Mutations in a Minibinder Against a Bacterial PDZ Domain-Containing Protein

The target was a PDZ domain-containing protein from a Gammaproteobacteria bacterium.

Target sequence: MGDRLDVVELNESFNVFLPLSAVWERLRLPFESSAGRCRVPGFPSIDGDPGCLLLVEDDEPQKRLAGTKADQPCAGTRIDIEIGPANASGWPTRLSLAQSGFEAPLADLPDFLNAHWRRIVADFRLYVEHGVTAPPAAWRASLGATTRETPTGLAVRDVEPEAYADCCGMQEDDILLTLAGVRILDTAELWTVLSMLAPGDLATATWVREGAVLESESILGGY

Starting binder sequence: MEIKVSVIVPYEDAILTIEQTYDEVKKSLVIEWKSVDVENLDGGEGSGHPPRLARITYVFEVKN

The two are predicted to dock like this:
Amino acid sequence: MGDRLDVVELNESFNVFLPLSAVWERLRLPFESSAGRCRVPGFPSIDGDPGCLLLVEDDEPQKRLAGTKADQPCAGTRIDIEIGPANASGWPTRLSLAQSGFEAPLADLPDFLNAHWRRIVADFRLYVEHGVTAPPAAWRASLGATTRETPTGLAVRDVEPEAYADCCGMQEDDILLTLAGVRILDTAELWTVLSMLAPGDLATATWVREGAVLESESILGGY
Amino acid sequence: MEIKVSVIVPYEDAILTIEQTYDEVKKSLVIEWKSVDVENLDGGEGSGHPPRLARITYVFEVKN
Repeated sequence: MGDRLDVVELNESFNVFLPLSAVWERLRLPFESSAGRCRVPGFPSIDGDPGCLLLVEDDEPQKRLAGTKADQPCAGTRIDIEIGPANASGWPTRLSLAQSGFEAPLADLPDFLNAHWRRIVADFRLYVEHGVTAPPAAWRASLGATTRETPTGLAVRDVEPEAYADCCGMQEDDILLTLAGVRILDTAELWTVLSMLAPGDLATATWVREGAVLESESILGGY
Repeated sequence: MEIKVSVIVPYEDAILTIEQTYDEVKKSLVIEWKSVDVENLDGGEGSGHPPRLARITYVFEVKN
């Protein structure tokens, strides 16, 4: 049992509200190499270029783009992107993203890899959904509070004094509903929205406290 | 004899740092790789931002 669970595989699936052909074109747009290579935004590269280098091994138009990550970190791992219709209507596009083939020492750190994966997915999703590359971490906006996922939604936790959440009037146990007009269901969505914003941006938030919907607006800080 | 070493790095650099350290230790005649741990120092439970800092703690075994 345990030996069959030693292999680390990171997976995420989500809907992209674009037609299948548009999603495919977006995936192929950063493809500049004539040697069967492309860039995959969101994945780190030691050379500092946006996205990692993928040695393309499977290229099925409008279905699958997969291959071996050519550069460090995690060189030699496999990245697999599959797309298709989300339902019988053919809309929206369903996308599955996976990375696998980790070896020691990283294969022995599954919790760390999963935490790192959330960042990769958020940046990849930002590119696929909106066509933009996430800014460097130092330029990204902060909520000014920690959060916890609960059965009822994303609960506000440790509120940083005089930061965004505090200035809005959020308190511990408030359930965040929207940020900048975007519905927030979980941590990944929150981080994705914050990656589209910058410190200094004016943003409106809504949340629930004791059954009442509250709304406020303040200036986002950095992290 | 065990040697415990800790380093703090930007969270986004932790994977590369671990890989480079592992490759270096594999070549060593003095120490062996025993284990590694990564601690998120900033960005906690579903924080309002991505993880920012990590503490990497290596445990090495002195050869001989």

All structures and outcomes here were computed, not measured, and real binding may differ.

1. Leu16Lys changed a residue in the binder's helix that lay against the target's Ile46 and Pro73. The mutant's predicted binding paralleled that of the starting template, which was retained. Lysine only grazed those residues, suggesting that close packing here contributed little.

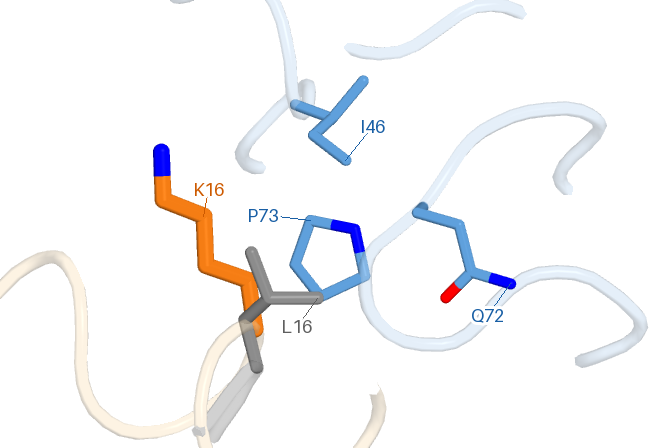
Leu16Lys beside Ile46, Gln72 and Pro73, with the old side chain gray, the new one orange and target residues blue. In every panel, a dashed line is a polar contact in that particular model; only those that persist from model to model count as bonds in the text.

2. Ala14Val + Ser47Leu altered a helix residue resting on the target's Phe112 and a loop residue skimming target residues 145–147 and Thr187. Predicted binding was enhanced, and this mutant became the template. Val14 stayed on Phe112, while Leu47 met the target's Trp191 through packing and a backbone hydrogen bond. Added nonpolar contact may have helped at either site.

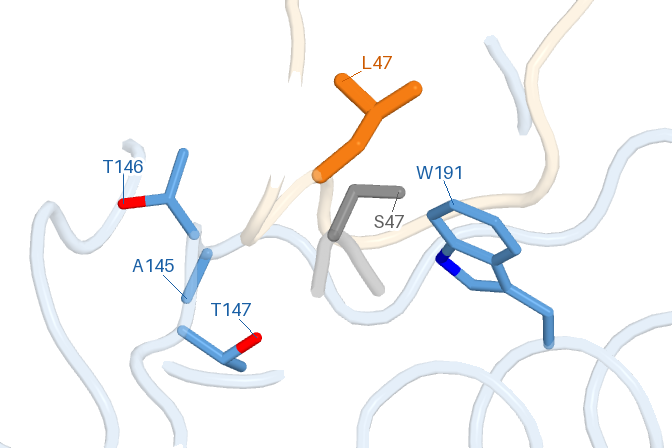
Ser47Leu with the target's Ala145, Thr146, Thr147 and Trp191.

3. Glu19Asp + Tyr22Ser shortened two helix residues. Glu19 had touched the target's Pro73 and Leu106 and hydrogen-bonded to its Cys74 backbone; Tyr22 had covered Ala104 and Pro105. In predicted binding, this was a step backward from the template. Asp19 kept the bond but left Leu106, and Ser22 left Ala104, so reduced packing was a plausible cause.

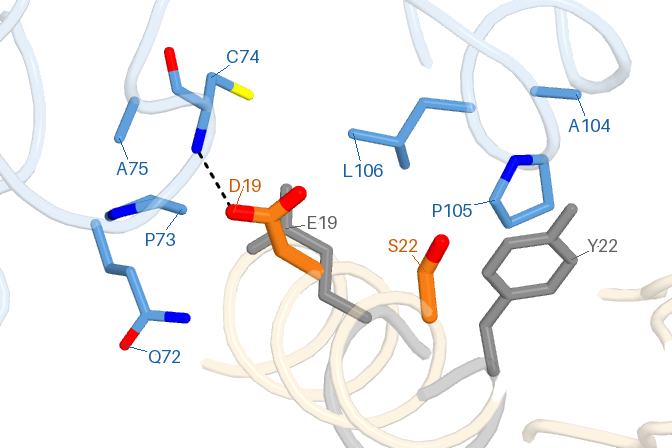
Glu19Asp + Tyr22Ser near the target's Pro73, Cys74, Ala104, Pro105 and Leu106.

4. Glu12Asn + Val38Ser replaced a helix residue without a lasting target contact and a strand residue seated on the target's Leu109 and Phe112. The mutant was predicted to underperform the template by far, and could not be placed reliably on the target. A polar serine facing that hydrophobic patch was the likelier culprit, though it was not tested alone.

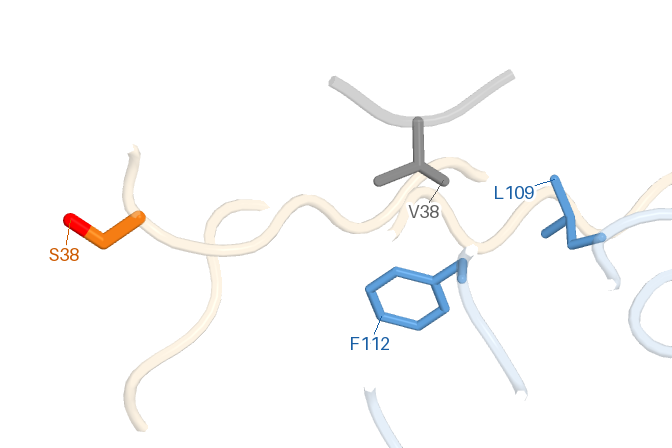
Val38Ser, overlaid on the template's pose, with the target's Leu109 and Phe112.

5. Glu19Phe + Gly46Glu changed the glutamate bonded to the target's Cys74 and a loop glycine whose backbone paired with the target's Thr147. Modelled binding was greatly diminished. Phe19 moved onto Pro105 and Leu106, Glu46 merely brushed Thr146, and the binder's Leu47 and Gly48 lost backbone bonds too. An oversized ring, a less flexible loop or both could have been responsible.

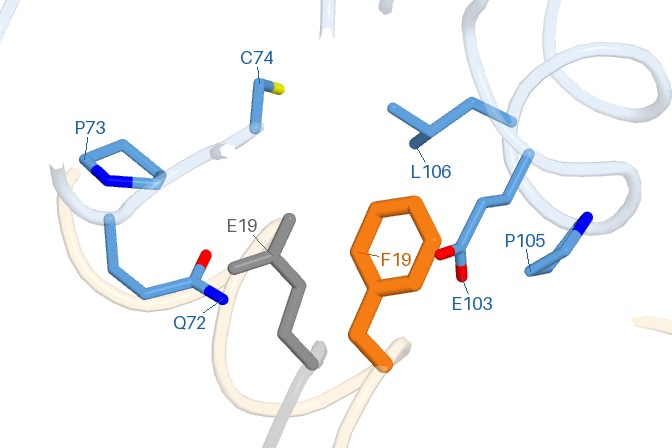
Glu19Phe among the target's Pro73, Cys74, Pro105 and Leu106.

6. Glu19Asp + Trp33Tyr + Leu47Ser + Val62Lys altered the binder's contacts with the target's Cys74 region, Pro105 and Trp191, respectively, plus a strand position lacking steady contact. For expected binding, the combination was a setback. Tyr33 stayed on Pro105 and hydrogen-bonded to the target's Asp108, but Asp19 kept only its Cys74 bond and Ser47 disengaged. The new polar contact apparently did not offset the combined losses.

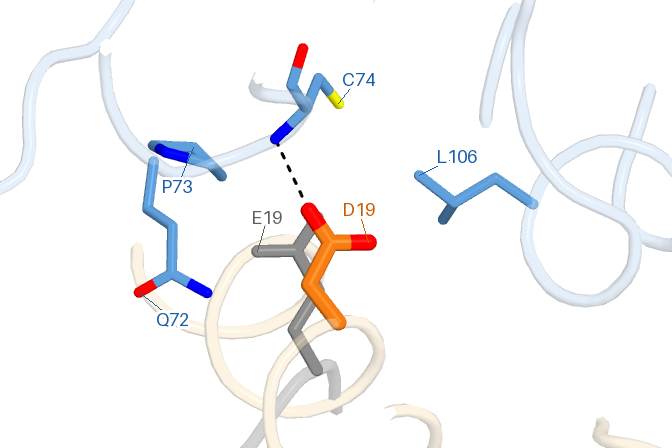
Glu19Asp with the target's Gln72, Pro73, Cys74 and Leu106.

7. Gly48Ala + Pro50Gly changed the binder's loop, where Gly48 had paired with the target's Leu143 backbone and Pro50 had rested on Trp191 and Tyr223. Predicted binding fell far short of the template's. The binder shifted, Ala48 held no stable contact, and Gly50 scarcely reached Tyr223. Glycine permits unusual backbone angles and proline restricts them, so both mutations may have reshaped the loop.

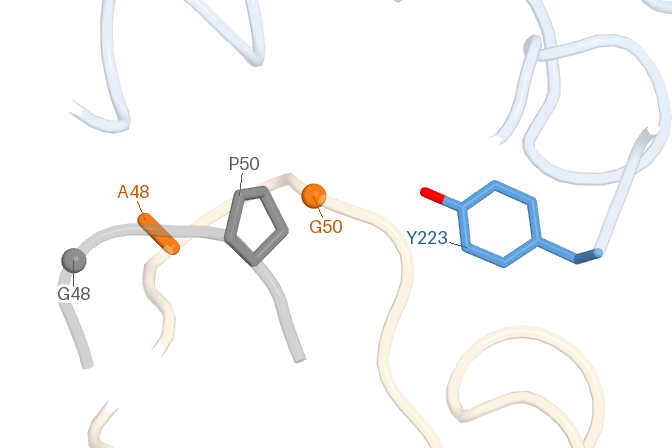
Gly48Ala + Pro50Gly near the target's Tyr223, with the old binder overlaid on the new pose.

8. Glu12Ala + Glu19Met + Tyr22Ala + Pro51Tyr changed the unengaged Glu12, the helix contacts around the target's Cys74 and Pro105, and a loop proline lying on the target's Trp191. Computed binding was sharply reduced. Met19 reached Pro105 and Leu106 and Ala22 kept Pro105, but Tyr51 disengaged, the binder moved, and three loop backbone bonds disappeared. Loop disruption was one possible cause among several.

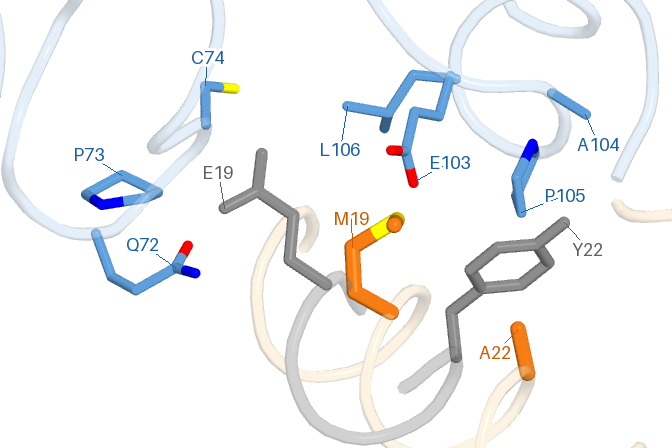
Glu19Met + Tyr22Ala beside the target's Cys74, Ala104, Pro105 and Leu106.

9. Glu19Gln neutralized the side chain that touched the target's Pro73 and Leu106 and bonded to Cys74. In terms of predicted binding, it was a step down. Gln19 retained only Leu106, and the binder's loop lost three backbone bonds. The amide may have given up the carboxylate's hydrogen bond without offering enough nonpolar packing in exchange.

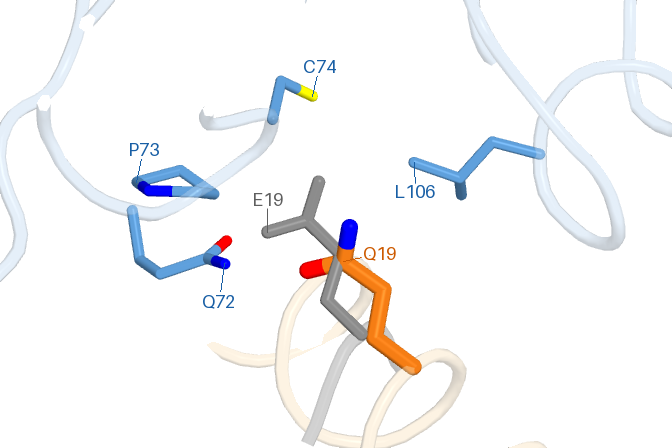
Glu19Gln with the target's Gln72, Pro73, Cys74 and Leu106.

10. Leu47Thr replaced the loop residue set against the target's Trp191. The mutant's modelled binding matched that of the template, which remained in place. Thr47 only grazed Thr146, and neighboring backbone bonds were lost, but the binder's Glu45 gained contacts with the target's Arg148 and Glu149. The loop seemed able to trade contacts, making leucine dispensable.

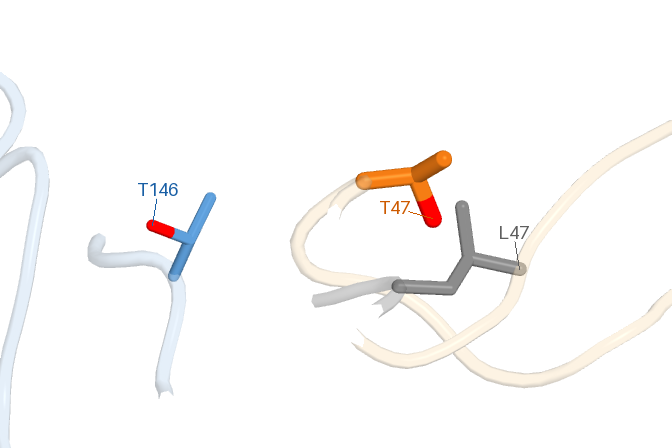
Leu47Thr near the target's Thr146, with the old binder overlaid on the new pose.

11. Val38Trp enlarged the strand residue that sat on the target's Leu109 and Phe112. Predicted binding was severely diminished. Trp38 touched Phe112 and Ala115 but left Leu109. Together with the serine mutant, this suggested a site suited to a compact hydrophobic side chain.

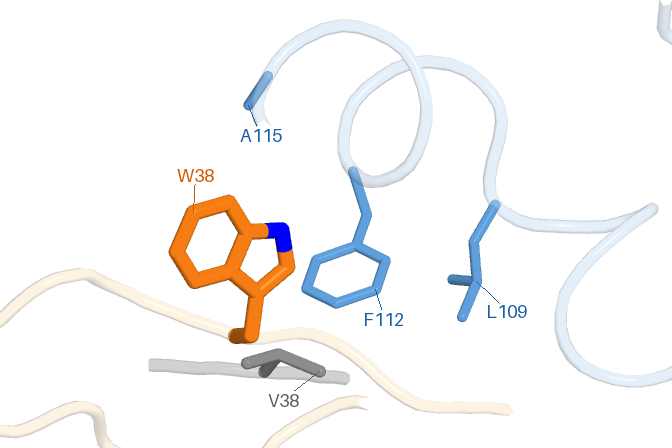
Val38Trp against the target's Leu109, Phe112 and Ala115.

12. Gly48Ile added a branched side chain where the binder's loop paired with the target's Leu143 backbone. For expected binding, this was a large step backward, and no dependable placement emerged. As the alanine mutant had hinted, this position probably needed glycine's small size or backbone freedom.

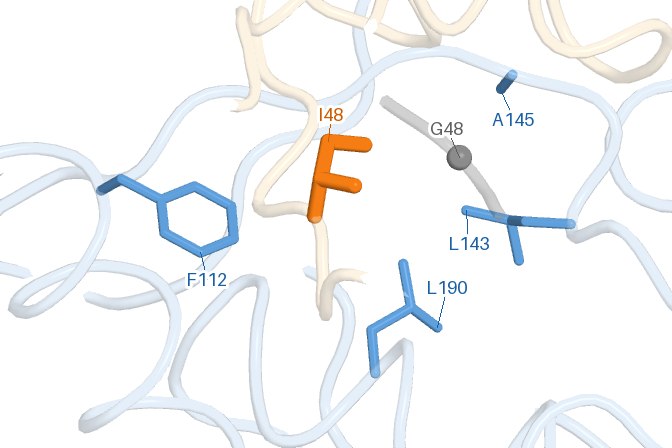
Gly48Ile, overlaid on the template's pose, with the target's Phe112, Leu143, Ala145 and Leu190.

13. Glu19Asp, now alone, shortened the side chain spanning the target's Pro73, Cys74 and Leu106. Predicted binding paralleled the template's, and the mutation was not kept. Asp19 lost its packing but preserved the Cys74 bond, which apparently sufficed. The setbacks in mutants 3 and 6 therefore probably involved the accompanying mutations, which in mutant 3 meant Tyr22Ser.

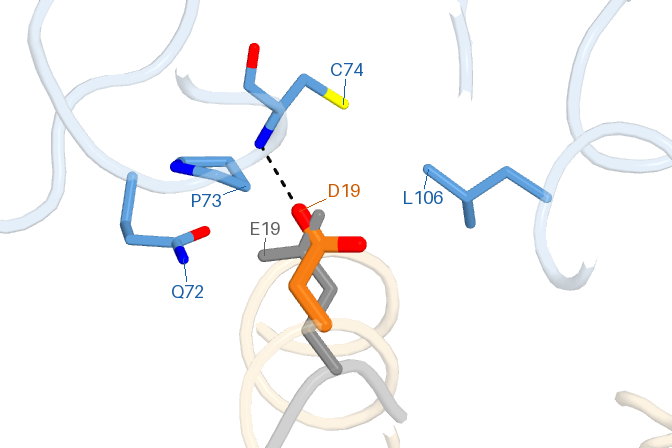
Glu19Asp beside the target's Gln72, Pro73, Cys74 and Leu106.

14. Leu16Trp enlarged a helix residue that, in this template, touched the target's Ile46 and Gln72. Computed binding was weakened. Tryptophan touched the same two residues, so the contacts did not explain the decline.

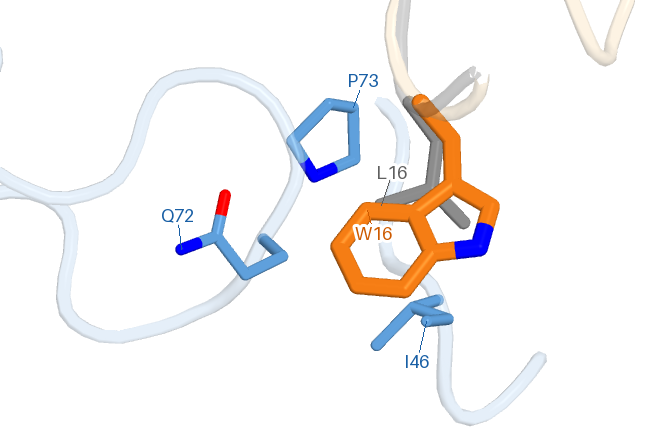
Leu16Trp with the target's Ile46, Gln72 and Pro73.

15. Glu19Tyr put an aromatic ring in place of the glutamate bonded to the target's Cys74. In predicted binding, it ranked below the template. Like phenylalanine, tyrosine lay on Pro105 and Leu106 without that bond, and the binder's Leu16 lost the target's Gln72. A rigid ring may have fitted too poorly to repay these losses.

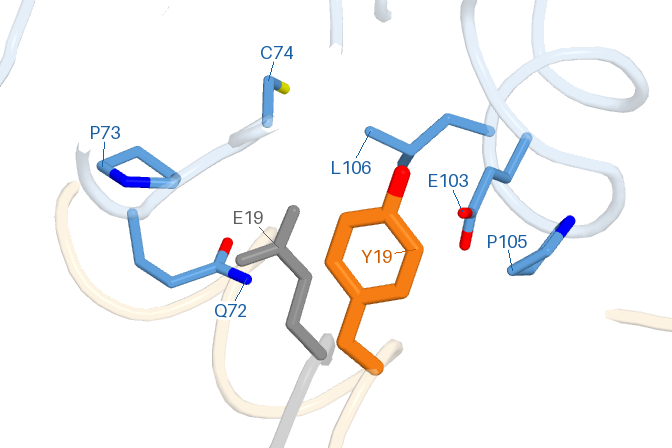
Glu19Tyr among the target's Pro73, Cys74, Pro105 and Leu106.

16. Asp23Arg reversed the charge of a helix residue that had no persistent target contact. The mutant was predicted to outperform the template and replaced it. Arg23 formed a salt bridge with the target's Glu103. Its length and positive charge likely suited an acidic partner that aspartate would have repelled.

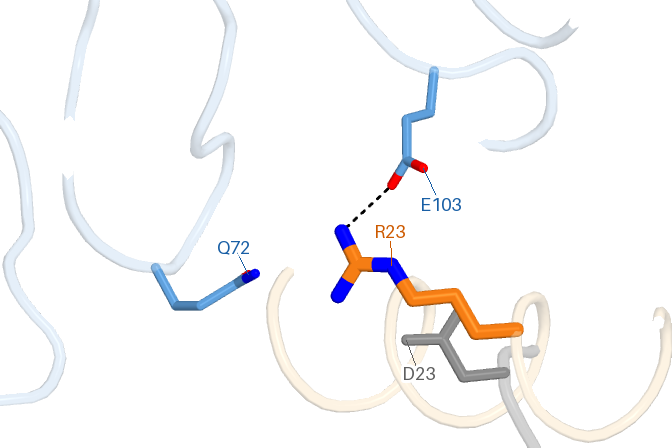
Asp23Arg with the target's Gln72 and Glu103.

17. Ile18Thr + Glu19Leu + Ile31Val + Glu32Lys changed two helix residues and two strand residues without steady target contacts. Ile18 had rested on the target's Pro105; Glu19 had touched Pro73 and bonded to Cys74, but now also lay near the like-charged Glu103. Predicted binding was enhanced, and this mutant became the template. Leu19 packed against Glu103, Pro105 and Leu106, Thr18 grazed Pro105 and Leu109, and the binder's Val36 gained a backbone bond to the target's Asp108. Relieved repulsion and better packing may have outweighed the lost Cys74 bond, although no mutation was isolated.

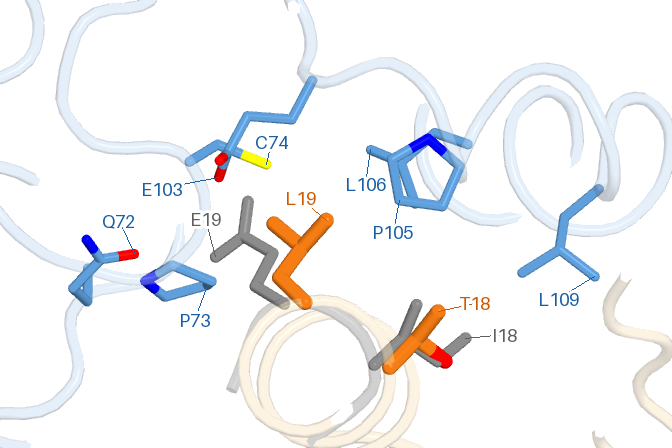
Ile18Thr + Glu19Leu near the target's Cys74, Glu103, Pro105, Leu106 and Leu109.

Mutant 17 was the best design overall, with a confidently modelled interface and predicted binding far better than at the start. It carried Ala14Val + Ile18Thr + Glu19Leu + Asp23Arg + Ile31Val + Glu32Lys + Ser47Leu.

Final binder sequence: MEIKVSVIVPYEDVILTTLQTYREVKKSLVVKWKSVDVENLDGGEGLGHPPRLARITYVFEVKN

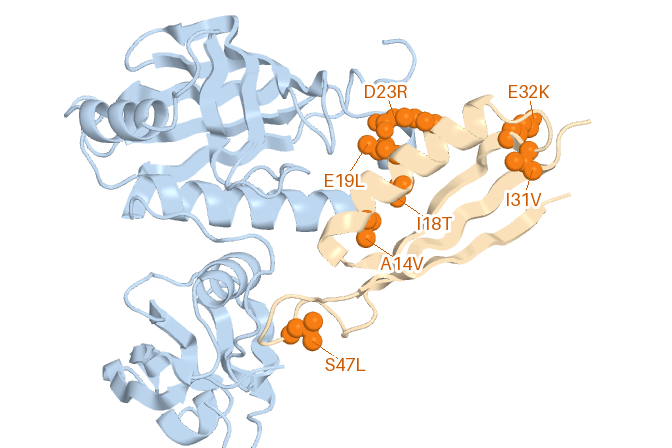
The final complex, with the target pale blue, the binder pale orange and side chains that differ from the start as orange spheres.

The predictions favored nonpolar cover for the target's Pro105, Leu106, Leu109 and Phe112, supplied by the binder's Tyr11, Val14, Ile15, Leu19, Tyr22, Trp33, Val36 and Val38. Position 38 did best with compact valine, and position 22 appeared to need a large side chain. Arginine at binder position 23 complemented the target's Glu103. Position 19 accepted either an acid bonded to the target's Cys74 or, alongside Arg23 and three other mutations, leucine.

In the binder's loop, the predictions favored keeping Gly46 and Gly48 for backbone pairing, and Pro50 and Pro51 against the target's Trp191, although only Gly48 was tested alone. Position 47 tolerated threonine, and position 16 lysine. They disfavored tryptophan at 16 or 38, glutamine or aromatic rings at 19, and added side chains at 48.